Designing a miniprotein binder for a Thiobacillus YceD family protein

A phenylalanine just before a short N-terminal helix marks this site on the target, a YceD family protein from Thiobacillus. Beside it lie a beta-strand edge and a hydrophobic patch.

Target sequence: MSAFPRLAREFTQGALFCRVAGQTDQRGGLSLLLAIHGEVELTCQRCLGGMRHTVQIERTLHLARNETELERLDALPDGDAILAGEKLNLVDLVEDEVLLSLPLAAMHAEGECPA

Starting binder, 63 residues: HYFDPDMSDEEANEFALDMLKDAEVEEGKVLILEFEIVNGKVVLKSLEINGELVYEFGKKLKQ

Co-folded model of the target and the binder:
């Protein structure tokens, strides 16, 4: 069984290191410090060969208890929020963040595709 | 009571993933995860909680 089925479709090899830390903001709300980094191999859409990609993600995600709080938090300049109860699916969260960080189309630069 | 010596590597990995799919997060709690991608398959290699290694793929942790 693959730990991250959506990531498995995007990467051929690599390693990722993830740190998730809970903290309380000044209003008593819970937030997450999320750091993900590593080196992975994507498939070039032109030549179908491997291309290196560095993952470097650092996010602060606020945990919203309802849709009203979610909308308010999402409007803040530095605030990203997710709707969460008392428990959280970290597998889905990590997949979402990594997938959003990927280039829209993975391709080598002009003339860099190996033969 | 000690550890489950009958759990296969795949079973232990799934158990650790189930913990992550329903994780409790609170102030001061730190989780550190390492993933490896091999042949288009993503595998959880290790999990630390608050500085304590609680899962490592292919190894039986002391209890």

Every structure and every statement about binding here comes from computation, not measurement.

The binder's first strand paired with the target's strand from G14 to G22. Its helix and the following loop met target K87 to V91, while its second strand lay against that phenylalanine, target F4. Each round tested substitutions in the baseline, the best binder so far.

Round 1. L20W and L31I changed a helix residue hydrogen-bonded through its backbone to target L90, and a strand residue paired with target V20. Predicted binding was about the same, so neither was kept. W20 reached target F4, C18, V20, L90, V91 and V94, and I31 preserved the pairing. The wider hydrophobic contact brought no net benefit in this combination.

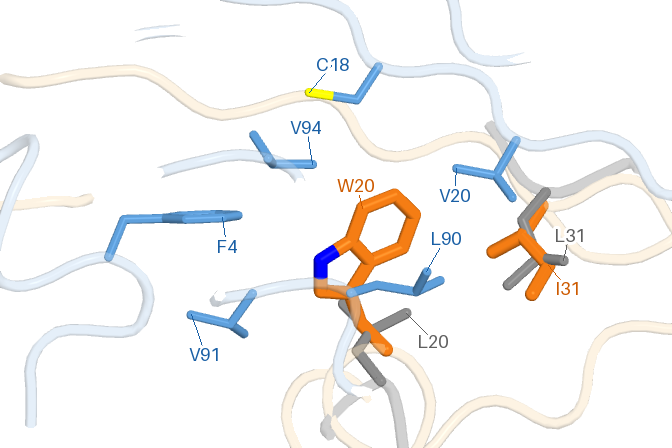
L20W and L31I near target F4, C18, V20 and L90, with old side chains gray, new ones orange and target residues blue. The close-ups each come from a single predicted structure, whose polar contacts are dashed; the text goes by what most predictions agree on, which may be fewer bonds.

Round 2. L33K replaced a strand leucine that paired with target C18 and rested against it. By the model, this binder was far less likely to bind, and it was discarded. Lysine kept both contacts, so the likely cost was placing a charge in hydrophobic surroundings, where it would shed water without gaining a partner.

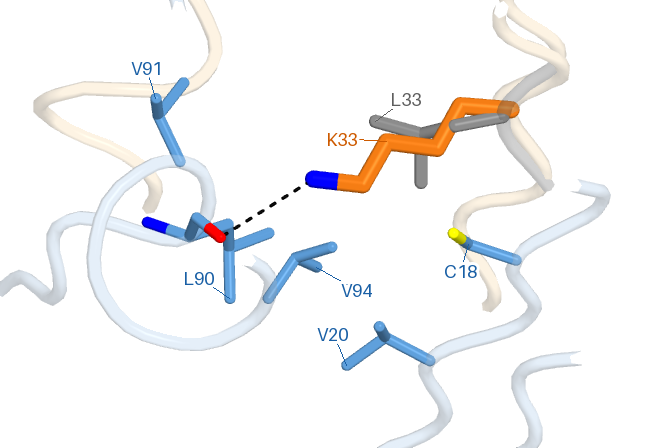
L33K with target C18, V20, L90 and V94.

Round 3. E24I removed a loop glutamate that lay against target K87. Predicted binding hardly moved, and the baseline stood. Isoleucine only grazed target E86 and K87, suggesting that the glutamate had contributed little.

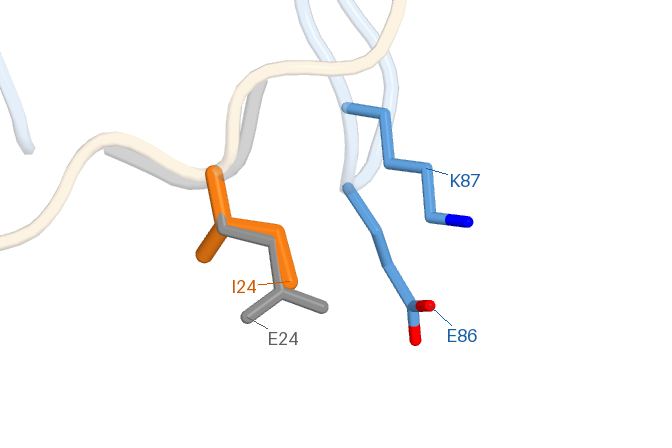
E24I beside target E86 and K87.

Round 4. L20Y altered the helix leucine whose backbone bonded to target L90. The prediction was for weaker binding, so leucine stayed. Tyrosine touched L90 but lacked the backbone bond, and binder A23 lost its hold on target L88 and L90. Since the larger tryptophan had been tolerated in round 1, the trouble may have been tyrosine's hydroxyl or orientation rather than bulk.

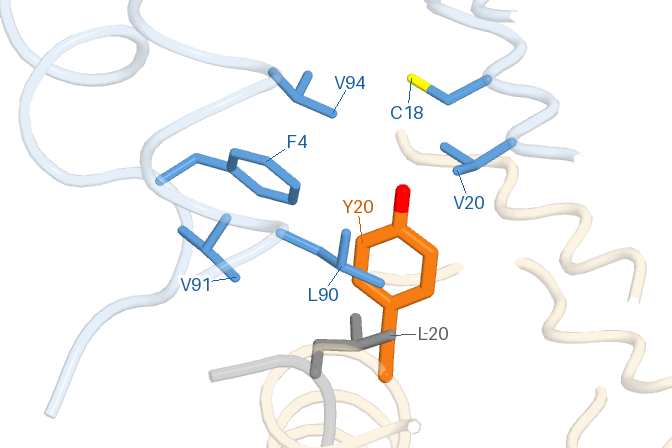
L20Y with target F4, C18, V20, L90 and V94.

Round 5. E27V and G40Q changed two loop residues, one hydrogen-bonded to target T24 and the other, through its backbone, to target T12. The model found binding about as likely as before, and neither was adopted. V27 settled against target Q23, while Q40 merely brushed target A8 and T12. Both hydrogen bonds therefore seemed dispensable.

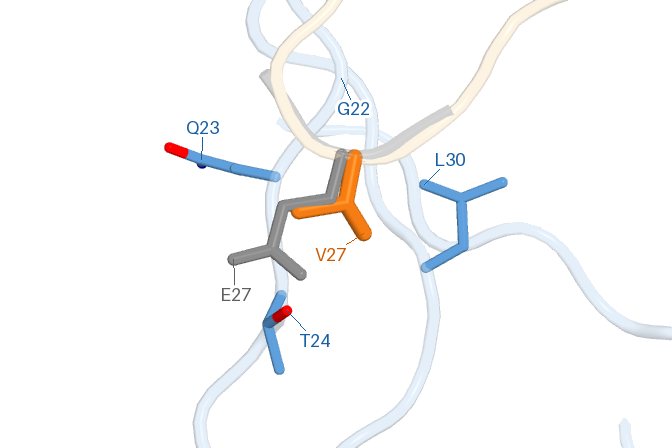
E27V among target G22, Q23, T24 and L30.

Round 6. D22N neutralized a loop aspartate that formed a salt bridge with target K87. Predicted binding was stronger, and this became the baseline. N22 made only glancing contact, but the binder shifted, bringing its V25 against target E86 and K87 and adding a backbone bond from its L31 to target G22. Exposed salt bridges are often worth little, and releasing this one may have allowed a better fit.

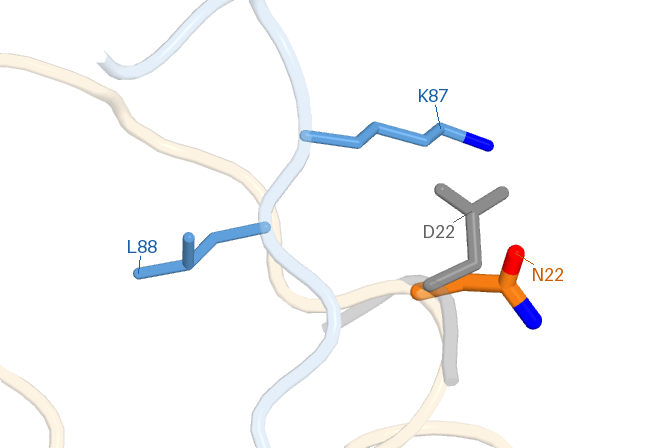
D22N next to target K87 and L88.

Round 7. E24Q and V38A changed the loop glutamate on target K87 and a strand valine that skimmed target G14 and A15. With no real change in predicted binding, the baseline remained. The binder repositioned, and the new side chains only grazed target E86 and T12, respectively. Both positions appeared peripheral.

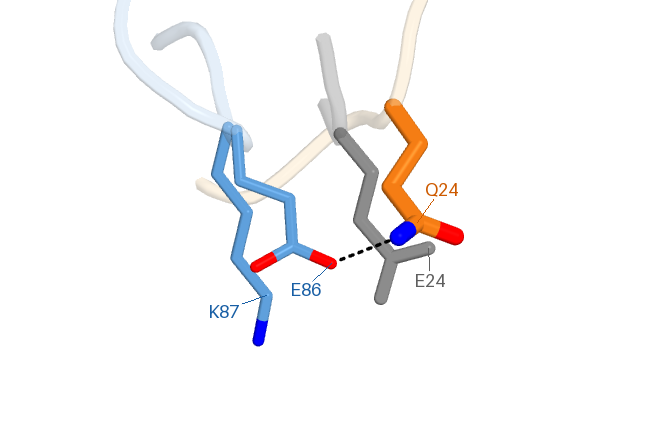
E24Q near target E86 and K87.

Round 8. E24S and V25K replaced loop neighbors: the glutamate touched target K87, and the valine touched target E86 and K87. This pair was less likely to bind, by the model, and was dropped. K25 reached target L30, L63 and L88 and hydrogen-bonded to the backbone of target A84 and G85, but the binder moved and lost strand bonds to target V20 and G22. Position 24 had tolerated other changes, so a lysine among leucines was the likelier cause, though it was not tested alone.

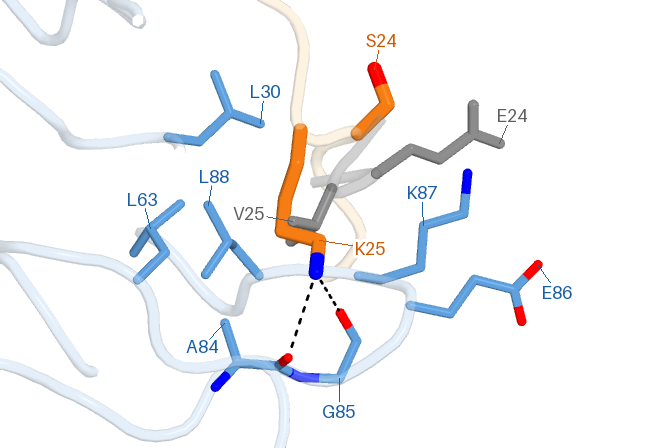
V25K and E24S with target L30, L63, A84, G85, K87 and L88.

Round 9. V25I and V42T changed the loop valine on target E86 and K87, and a second-strand valine on target F4. Computed binding strengthened, and both entered the baseline. In a shifted pose, I25 met target L32 and L63. T42 hydrogen-bonded to target S2 and the backbone of A3 and F4, while lying against target F4, L7 and A8. Either could explain the gain, since isoleucine suits a leucine patch and a hydroxyl suits exposed backbone.

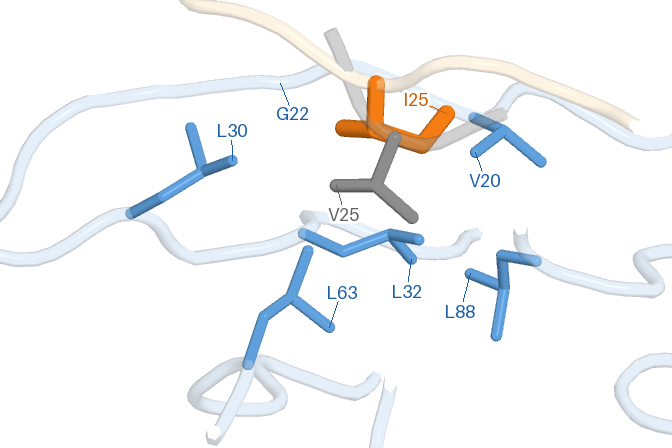
V25I with target L30, L32, L63 and L88, the old binder laid onto the new pose.

Round 10. G28A and E34Y altered a strand glycine paired with target G22, and a strand glutamate that just reached target A15 to F17. Predicted binding stayed level, and neither was retained. A28 kept the pairing and Y34 covered target A15 and F17, but binder I32 lost F17 and binder L31 lost target L90. Gains and losses may have cancelled.

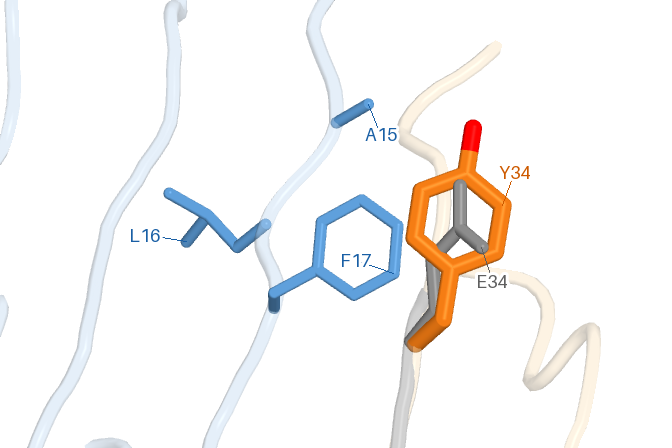
E34Y over target A15, L16 and F17.

Round 11. E27P, L31W, T42S and K62L came together. E27 had bonded to target T24, L31 had paired with target V20 and touched L90, T42 had held the target's N-terminal segment, and K62 had no lasting contact. The model made this variant more likely to bind, and all four were carried forward. P27 lay against target Q23 and L30, W31 kept leucine's contacts, S42 kept the hydrogen bonds, and L62 stayed off the interface. Proline may have stiffened the loop, but no single substitution could be credited.

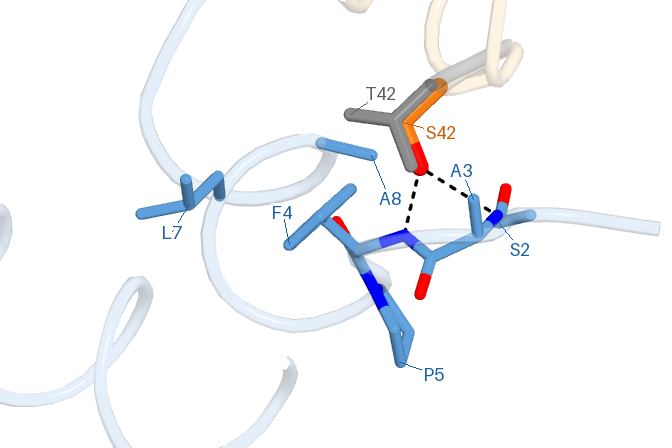
T42S with target S2, A3, F4, L7 and A8.

Round 12. K21L, F35M, I37N and G40W were combined. Helix residue K21 had touched target N89 and V91, and loop residue G40 had little contact. On the strand, F35 had nestled among target F4, L7, L16, C18 and V94, and I37 against target L7, A8, F11 and Q13. Predicted binding was far weaker, and the set was rejected. The model could not place the binder reliably, leaving no contacts to interpret. Disrupting the hydrophobic pair at 35 and 37 was a plausible but unproven cause.

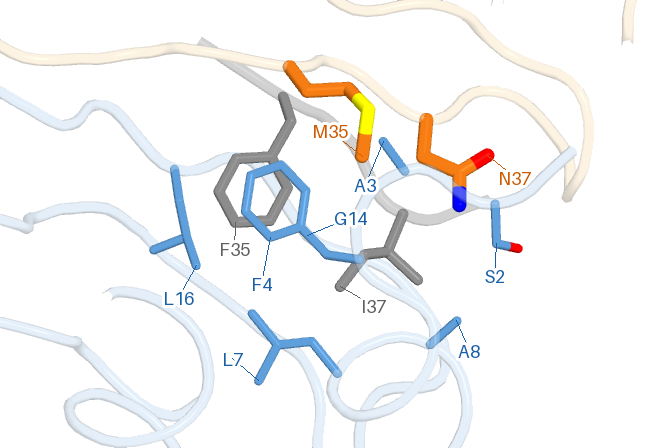
F35M and I37N near target F4, L7, A8 and L16, the variant laid onto the earlier design's pose.

Round 13. E14A changed a helix glutamate with no persistent target contact. The likelihood of binding was essentially unchanged in the model, so glutamate stayed. Alanine also remained clear of the target, which probably explained the indifference.

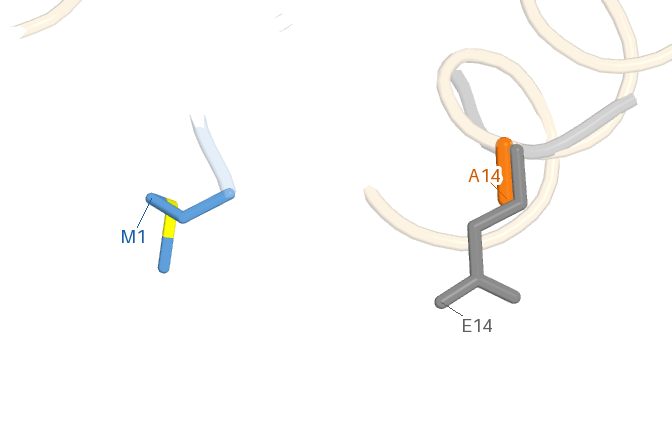
E14A with target M1.

Round 14. N39Q lengthened a loop asparagine that only brushed target T12. Predicted binding held steady, as did the baseline. Q39 formed a backbone bond with T12, which, as in round 5, seemed to matter little.

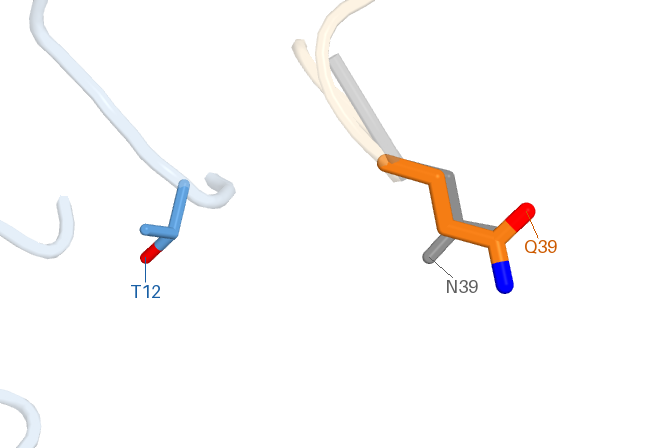
N39Q beside target T12.

Round 15. K21Q and F35Y changed the helix lysine on target N89 and V91, and the strand phenylalanine among target F4, L7, L16, C18 and V94. Binding was predicted to be weaker, and both were set aside. Q21 kept lysine's contacts, whereas Y35 lost target V94, which cast suspicion on the tyrosine.

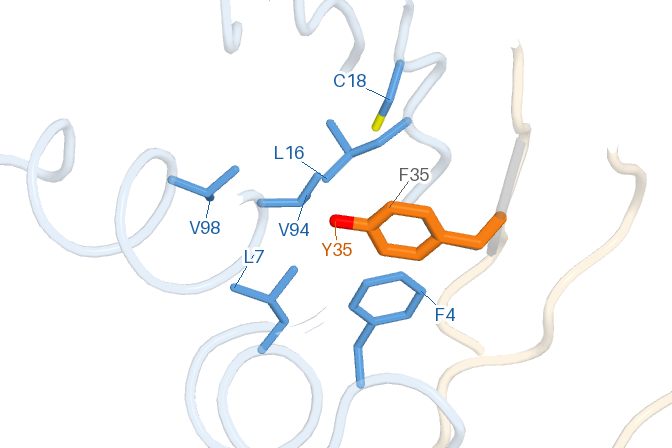
F35Y with target F4, L7, L16, C18 and V94.

Round 16. F35Y alone added a hydroxyl to the ring in that same hydrophobic cluster. By the model, the binder was again less likely to bind, so phenylalanine remained. Y35 hydrogen-bonded to the backbone of target F4 but lost target C18 and V94. This substitution thus sufficed for a loss, probably because accommodating the hydroxyl drew the ring away from its nonpolar partners.

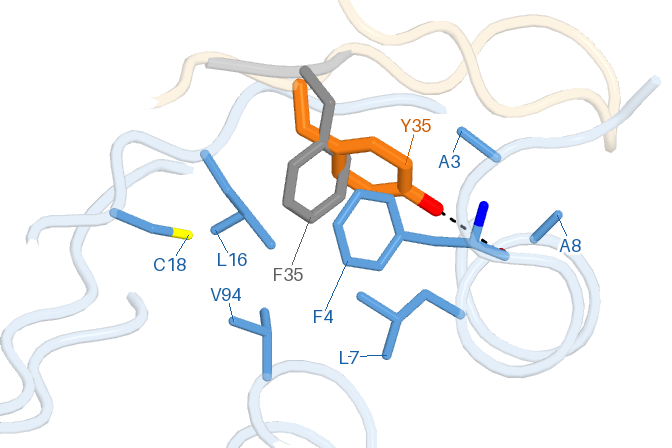
F35Y with target A3, F4, L7, C18 and V94.

Round 17. N22T replaced the loop asparagine, which by then rested on target K87. Predicted binding was comparable, and the baseline was kept. Threonine made the same contact, suggesting that either small, neutral side chain would serve.

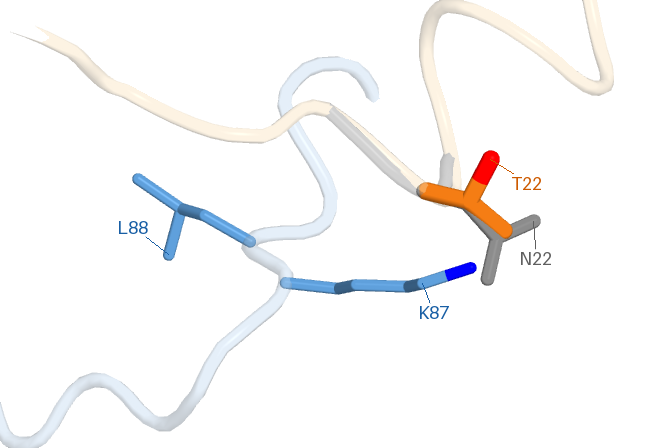
N22T next to target K87 and L88.

The best design came from round 11, carrying D22N, V25I, E27P, L31W, V42S and K62L relative to the start. Its interface was confidently modelled, and its predicted binding was far stronger than the starting binder's.

Final binder: HYFDPDMSDEEANEFALDMLKNAEIEPGKVWILEFEIVNGKSVLKSLEINGELVYEFGKKLLQ

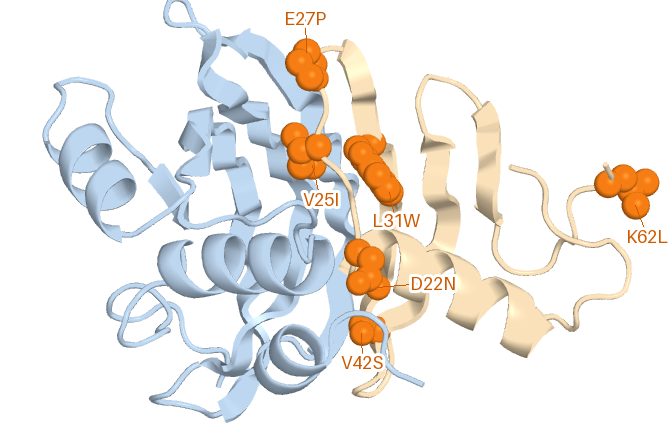
The final complex, target pale blue and binder pale orange, with side chains that differ from the start as orange spheres.

The predictions favor a binder whose residues 28 to 37 pair with the target's strand edge and present nonpolar side chains: leucine at 33 against target F4 and C18, phenylalanine at 35 reaching target V94, and probably isoleucine at 37 near target L7 and F11. Binder L20 and A23 hold the backbone of target L90 and L88, and a small, neutral residue is preferred to aspartate at 22.

Supported only in combination are isoleucine at 25 for the target's leucine patch, proline at 27, tryptophan at 31, and serine or threonine at 42 for the target's N-terminal backbone. Binder positions 14, 24 and 39 appear permissive. The predictions argue against lysine at 33 and probably 25, and against tyrosine at 20 or 35: on this target, polar groups seem best kept out of the hydrophobic contacts, even when they find a hydrogen bond.